User: What is the target, and where does the antibody sit on it?

Advisor: It is a Roseivivax protein containing an antitoxin Xre/MbcA/ParS-like toxin-binding domain, and the site spans helices and a loop. All structures and binding effects here are inferred by computation, not observed.

User: Here are the sequences.

Target: MHESSTESRRKLIELLEAKVGRERAREFLHTPNPILGWQKPAEILDADHLGLMRMTVLVTSMGRESVAA

Starting antibody Fv: VH: QVQLVQSGAEVKKPGASVKVSCKASGYTSTSYYMHWVRQAPGQGLEWIGKINARNGNTHFNQKFEDRATLTVDRSTSTVYMELSSLRSEDTAVYYCAKEEDLALKYWGQGTTVTVSS VL: DIQMTQSPSSLSASVGDRVTITCRTSGNVYDDLAWYQQKPGKAPKLLIYNADSLADAVPSRFSGSGSGTDYTLTISSLQPEDFATYYCQHYLLSPYTFGGGTKVEIK

The predicted pose of the binder on its target:
Amino acid sequence: MHESSTESRRKLIELLEAKVGRERAREFLHTPNPILGWQKPAEILDADHLGLMRMTVLVTSMGRESVAA
Amino acid sequence: QVQLVQSGAEVKKPGASVKVSCKASGYTSTSYYMHWVRQAPGQGLEWIGKINARNGNTHFNQKFEDRATLTVDRSTSTVYMELSSLRSEDTAVYYCAKEEDLALKYWGQGTTVTVSS
Amino acid sequence: DIQMTQSPSSLSASVGDRVTITCRTSGNVYDDLAWYQQKPGKAPKLLIYNADSLADAVPSRFSGSGSGTDYTLTISSLQPEDFATYYCQHYLLSPYTFGGGTKVEIK
């Protein structure tokens, strides 16, 4: 019923790391992104439930190295 | 260099509210977030929350979410923290701190808030 | 919430000693971790950010290391001015919690 919002965010960050590796995951989280209206992904994850949903869609749609390629 | 100057010490009774100001000066920075951190006497640092000084968006430690309010006056480069329904355990030094590279690089001098019956 | 466990809570060491302080996190913080120094009556001062990056004007005897859930602050040769309390903090996701602190006394 309830996986806390903190736990859900942590799982999403772990998925991101699995897809692009630790260093690119960190760079992605802290770099303004045009798909997110030039907000940093880390700020979107922190903001509200809608931000978590948008990030979930973005991260789950990624292929390996898709952030830089 | 960035300087953060906080308002002076406050003495309050239980149940009251306190509003602490933090004025930023120095160079213009691309960092948007001002954080608030408190420290009870003889205790460690406790994160209260942060406000994006550009757009007013706030994030709180759940412990404070129902009692803390963060606001910004961009015309004076001043951020405010208000804590309501004060208790004796809210006695602490309250710091504002400005984010740079996501860490808290610039700190105000601290504001002592004393809550006593 | 990600919890931060600092150890030791206090230590005494001699000038010139190598001092190691650890911070263990309850979940991976992906190197979003800072170390602060606080002297009595003063605001904290940033020492290390991003786990291993030295902040401006901080002496090179301070270093940070670690990854995942285990992080370390090292003072390679303790000086008399290093008497202080040291805190770790993560900043991955709110709340951006601090460790409980490590008080370093010089003897």

Which residues meet?

Advisor: Numbering is sequential along each chain, and residues without VH or VL are the target's. VL lies against helical residues including R9, I13, E17, R26 and H30. Both chains reach the loop residue D46, which forms a salt bridge with VH K50.

User: The first design has VH A103→S, VL N50→E and VL L93→F. The alanine has no steady contact, the asparagine hydrogen-bonds to R26, and the leucine packs on R9, I13 and L45. What happens?

Advisor: Predicted affinity decreases, so the start remains the best design so far. No reliable pose emerges, leaving the cause unclear.

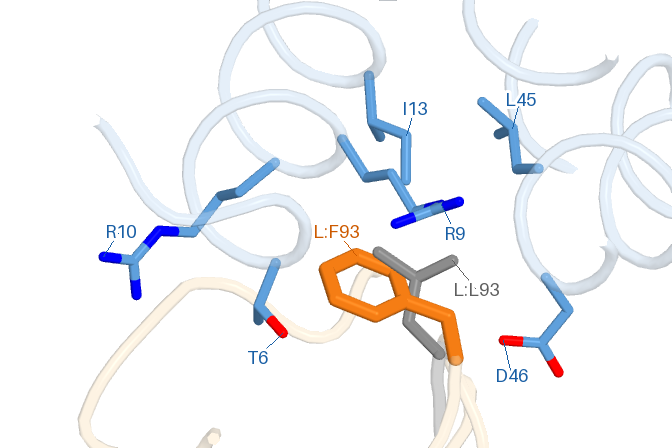
VL L93→F near R9, I13 and L45, with old side chains gray, new ones orange and target residues blue. These views use one predicted model apiece and draw its polar contacts as dashes; the text counts only contacts that most of the models share.

User: What about VL N50→E with VH E99→D and VL N28→W? The glutamate has no steady contact, and VL N28 grazes E17.

Advisor: Predicted affinity increases greatly, making this the best design so far. The pose shifts: VL W28 rests on R22, VL E50 hydrogen-bonds to H30, and VH L102 moves from H30 to A42 and E43. VH D99 makes no steady contact, and VL D32 loses its salt bridge with R26. Tryptophan's broad ring against arginine may help, but the edits share the credit.

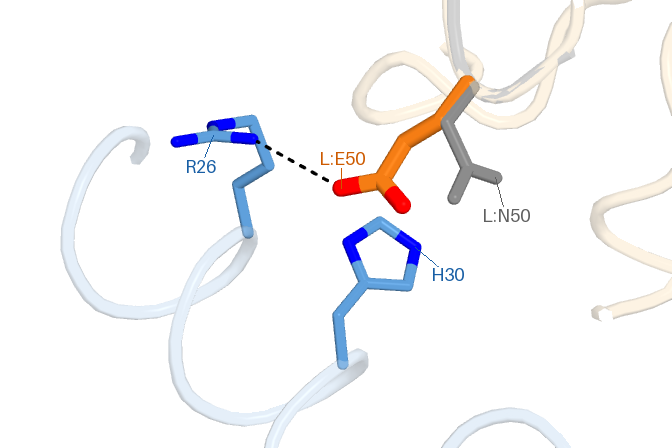
VL N50→E beside R26 and H30.

User: Building on that, what of VH G56→S, VH L102→P and VH A103→S? Only the leucine has steady contacts, with A42 and E43.

Advisor: This is expected to be a much weaker binder. None of the new residues holds the target, and VL E50 loses H30. Proline may remove useful packing and distort the loop.

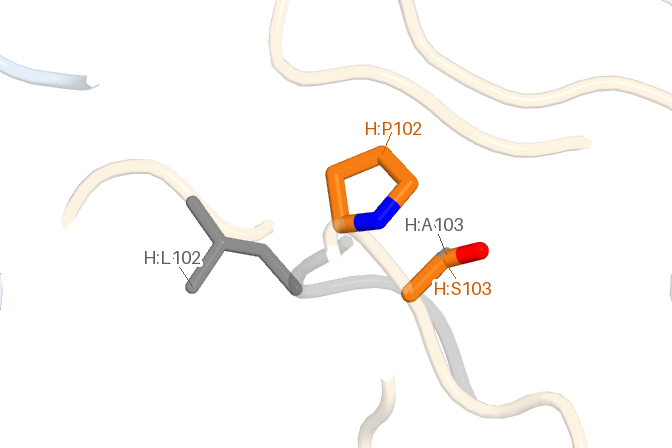
VH L102→P and VH A103→S, with no target residue near enough to draw.

User: Next come VL W28→N, VL D32→S and VL E50→N. The tryptophan lies on R22, and both acids hydrogen-bond to H30.

Advisor: Predicted affinity decreases. VL S32 keeps its hydrogen bond, but the asparagines only brush the target, suggesting that the larger residues supply useful contact.

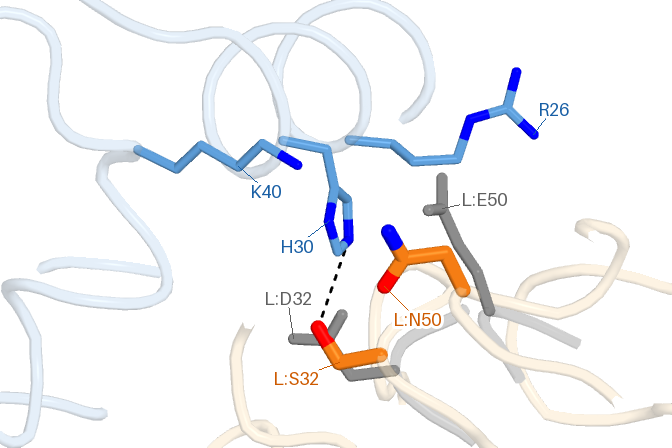
VL E50→N and VL D32→S near R26, H30 and K40.

User: And VH L102→M, VL D31→E and VL S94→R? The leucine covers A42 and E43, the aspartate pairs with R26, and the serine hydrogen-bonds to D46.

Advisor: A weaker binder is expected. VL E31 keeps the salt bridge and VL R94 forms one with D46, but also approaches R9. That repulsion, and methionine's scant contact with E43, may outweigh the gain.

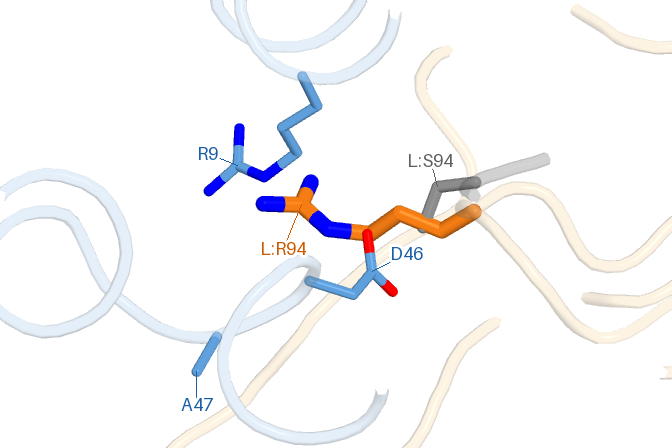
VL S94→R near R9, D46 and A47.

User: How about VH S31→N, VH Y33→W and VH A103→S? The tyrosine grazes D46 and A47, and the others lack steady contacts.

Advisor: Predicted affinity increases, and this becomes the best design so far. VH W33 packs on A47, and VH H59 gains a hydrogen bond to A47's backbone. The larger ring plausibly contributes, since the other new residues still make no steady contact.

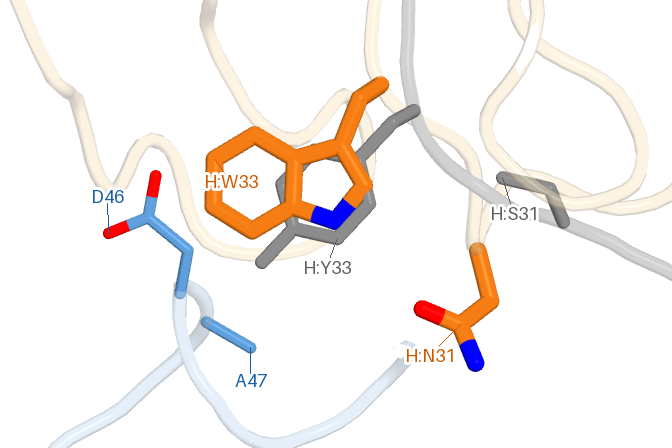
VH Y33→W and VH S31→N, with D46 and A47.

User: From there, what do VL D31→W and VL Y96→A do? The aspartate pairs with R26, and the tyrosine hydrogen-bonds to D46.

Advisor: Predicted affinity decreases sharply, and the pose is uncertain. Neither replacement can make the old polar interaction, which may explain it.

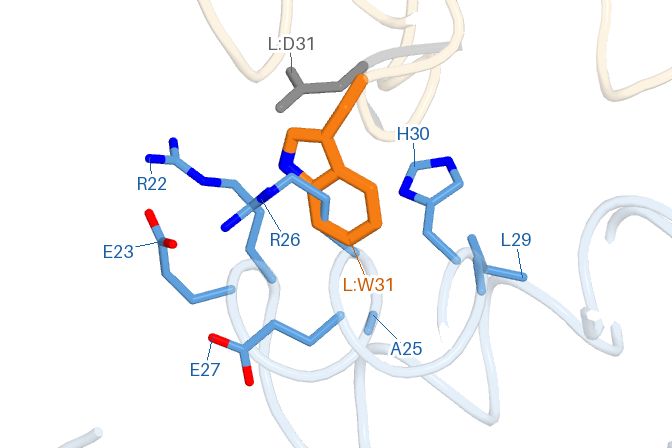
VL D31→W near R22, R26 and H30.

User: Take VH D101→N, VH L102→F and VL Y30→F. The aspartate sits near like-charged E43, and the leucine covers A42 and E43. The tyrosine packs on I13, A25, R26 and L29 and hydrogen-bonds to E17 and, through backbone, H30.

Advisor: The design is expected to be a far weaker binder, with no dependable pose. Losing the hydroxyl that reaches E17, or crowding A42, could outweigh any relief of repulsion.

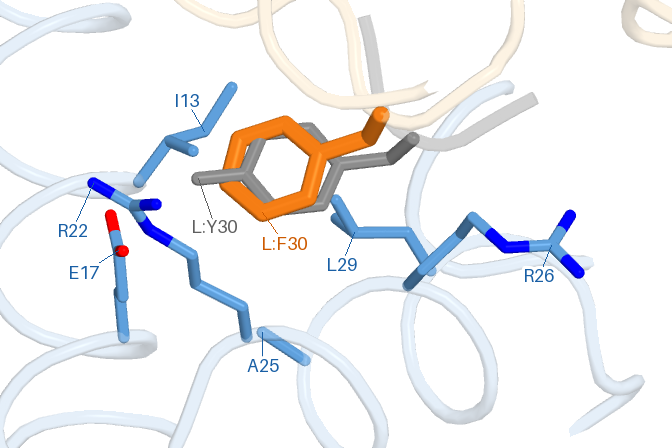
VL Y30→F among I13, E17, A25, R26 and L29.

User: What about VH N57→Y, VL D31→Y and VL S94→G? These positions respectively brush D48, pair with R26 and hydrogen-bond to D46.

Advisor: There is a large decrease in predicted affinity, and placement is unreliable. Removing the charge facing R26 and the serine's hydroxyl may both matter.

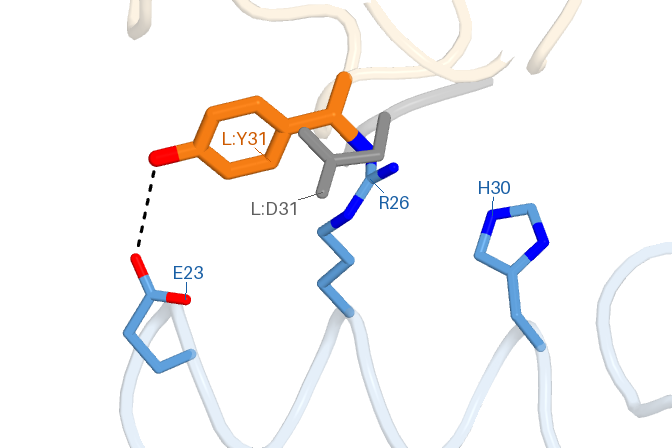
VL D31→Y near E23, R26 and H30.

User: And VL Y30→R, VL E50→D and VL L92→F? The tyrosine lies between I13 and L29, the glutamate against H30, and the leucine on I13.

Advisor: A much weaker binder is expected, without a trustworthy pose. Arginine may be a poor fit in a partly nonpolar groove flanked by R26.

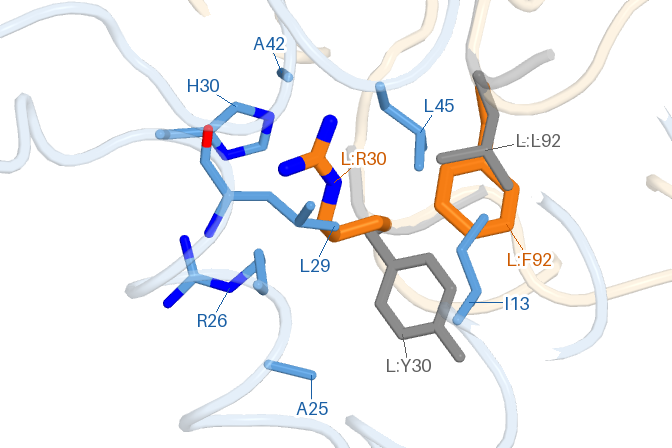
VL Y30→R and VL L92→F near I13, R26, L29 and L45.

User: Consider VL D32→P and VL L92→G. The aspartate hydrogen-bonds to H30, and the leucine touches I13.

Advisor: Predicted affinity decreases steeply, and no clear pose results. Proline lacks a polar side chain and glycine offers little to pack, so both contacts probably suffer.

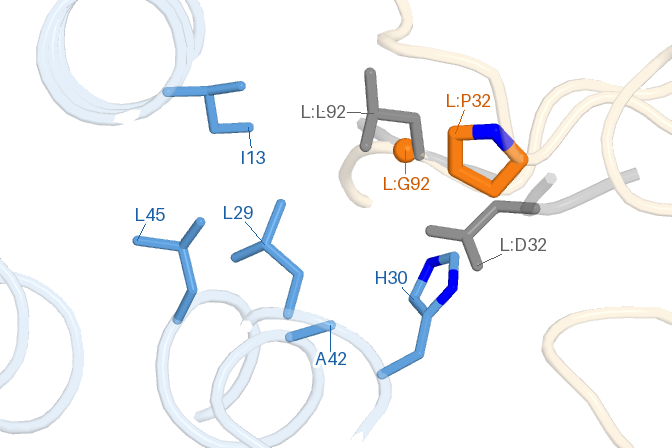
VL L92→G and VL D32→P near I13, H30 and L45.

User: What of VL Y30→S and VL Y96→E? The first tyrosine fills the groove and bonds to E17, and the second bonds to D46.

Advisor: This is expected to be a weaker binder. VL S30 only skims R26, L29 and H30, while VL E96 puts negative charge beside D46. Lost packing and repulsion are likely causes.

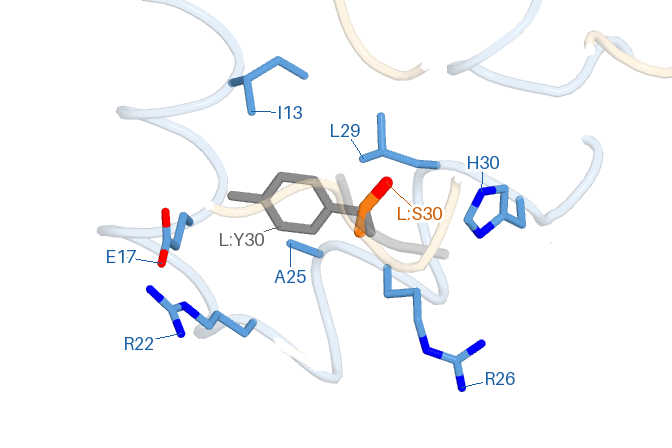
VL Y30→S among I13, E17, R26, L29 and H30.

User: How do VL L93→I and VL Y96→F fare? The leucine touches R9, R10, I13, L45 and D46, and the tyrosine hydrogen-bonds to D46.

Advisor: A stronger binder is expected, and it becomes the best design so far. VL I93 keeps R9, R10 and L45, VL F96 packs on D46, and VL L92 moves from I13 to L45. The tyrosine's hydrogen bond appears dispensable, though the contacts don't clearly explain the gain.

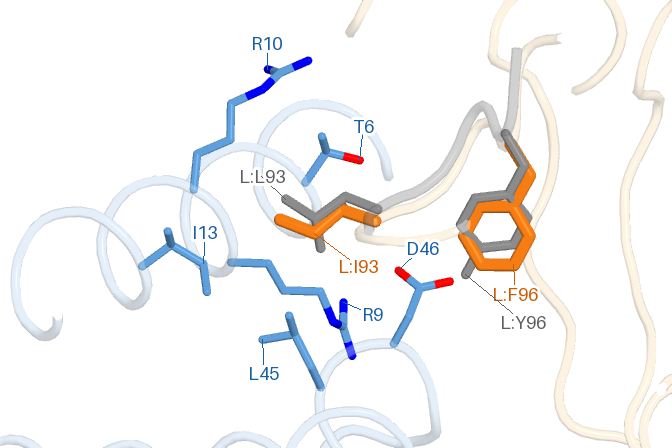
VL L93→I and VL Y96→F near R9, R10, L45 and D46.

User: On that design, what about VL Y30→F and VL D31→Y? The tyrosine sits in the groove, bonded to E17, and the aspartate pairs with R26.

Advisor: Predicted affinity decreases greatly, with the pose in doubt. This tyrosine's hydroxyl may matter, though losing the neighboring charge could also be responsible.

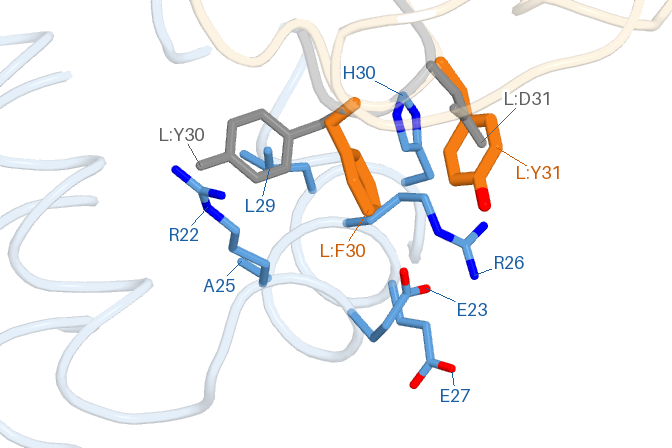
VL Y30→F and VL D31→Y near R22, R26 and L29.

User: And VH L102→T with VL L92→I? The VH leucine covers A42 and E43, and the VL leucine covers L45.

Advisor: A far weaker binder is expected, and no convincing pose appears. Both replacements branch close to the backbone, so they may lack leucine's reach.

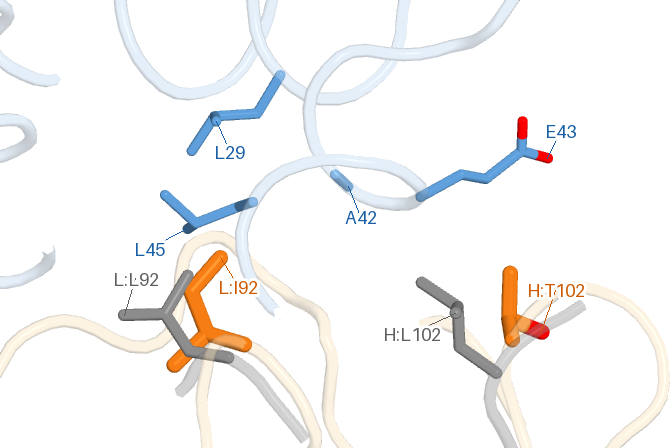
VH L102→T and VL L92→I near A42, E43 and L45.

User: What about VH T58→H and VL I93→E? The threonine has no steady contact, and the isoleucine packs on R9, R10 and L45.

Advisor: Predicted affinity decreases a lot. VH H58 makes no steady contact, while VL E93 bonds to T6 and pairs with R9. The pose shifts, and VH loses its hold on A47 and a backbone bond to D46, probably costing more than the salt bridge supplies.

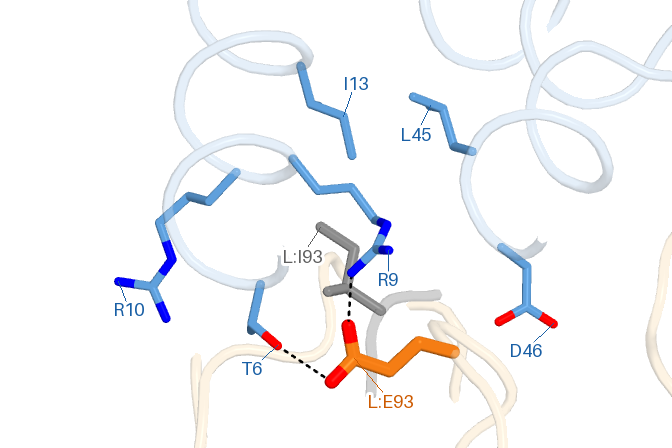
VL I93→E near T6, R9 and L45.

User: What happens with VH N57→K, VL D32→E and VL I93→H? The asparagine grazes D48, the aspartate bonds to H30, and the isoleucine lies on R9, R10 and L45.

Advisor: It is expected to be a much weaker binder. VH K57 finds no partner, VL E32 adds a salt bridge to R26, and VL H93 bonds to T6 but leaves L45. Again the pose shifts and VH loses A47, suggesting that nonpolar packing at VL 93 helps seat the antibody.

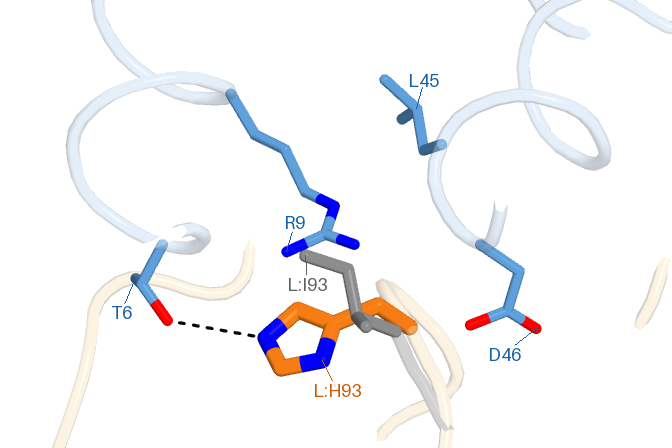
VL I93→H near T6, R9, L45 and D46.

User: Which design is best overall?

Advisor: The one combining VH S31→N, Y33→W, E99→D and A103→S with VL N28→W, N50→E, L93→I and Y96→F. It has a confidently modelled interface and is expected to be a far stronger binder than the start.

Final design: VH: QVQLVQSGAEVKKPGASVKVSCKASGYTSTNYWMHWVRQAPGQGLEWIGKINARNGNTHFNQKFEDRATLTVDRSTSTVYMELSSLRSEDTAVYYCAKDEDLSLKYWGQGTTVTVSS VL: DIQMTQSPSSLSASVGDRVTITCRTSGWVYDDLAWYQQKPGKAPKLLIYEADSLADAVPSRFSGSGSGTDYTLTISSLQPEDFATYYCQHYLISPFTFGGGTKVEIK

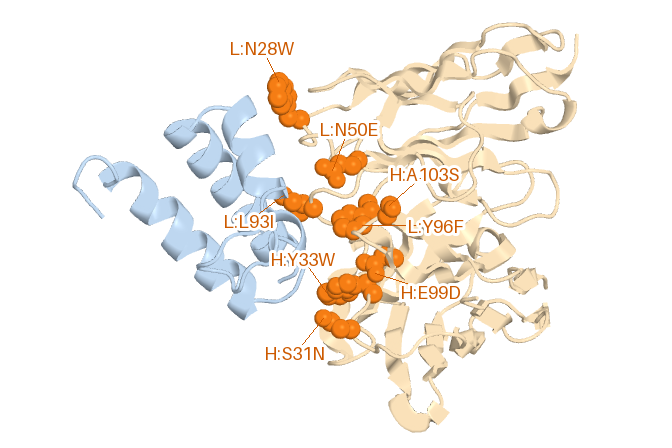
The final complex, with the target pale blue, the binder pale orange and changed side chains as orange spheres.

User: So what does this target want from a binder?

Advisor: Edits always come in groups, so individual preferences are inferences. Along the helices, the predictions favor tyrosine at VL 30 to fill the groove and reach E17, tryptophan at VL 28 against R22, and acids at VL 31, 32 and 50 facing R26 and H30. They favor aliphatic packing from VL L92 and VL I93 around L45, and from VH L102 on A42 and E43. At the loop, they favor VH K50, VH H59 and VL S94 bonding to D46, with rings at VL 96 against D46 and VH 33 against A47.

They disfavor aromatics at VL 31, polar residues at VL 93, like charges beside R9 or D46, proline at VH 102 or VL 32, and new salt bridges that cost established packing.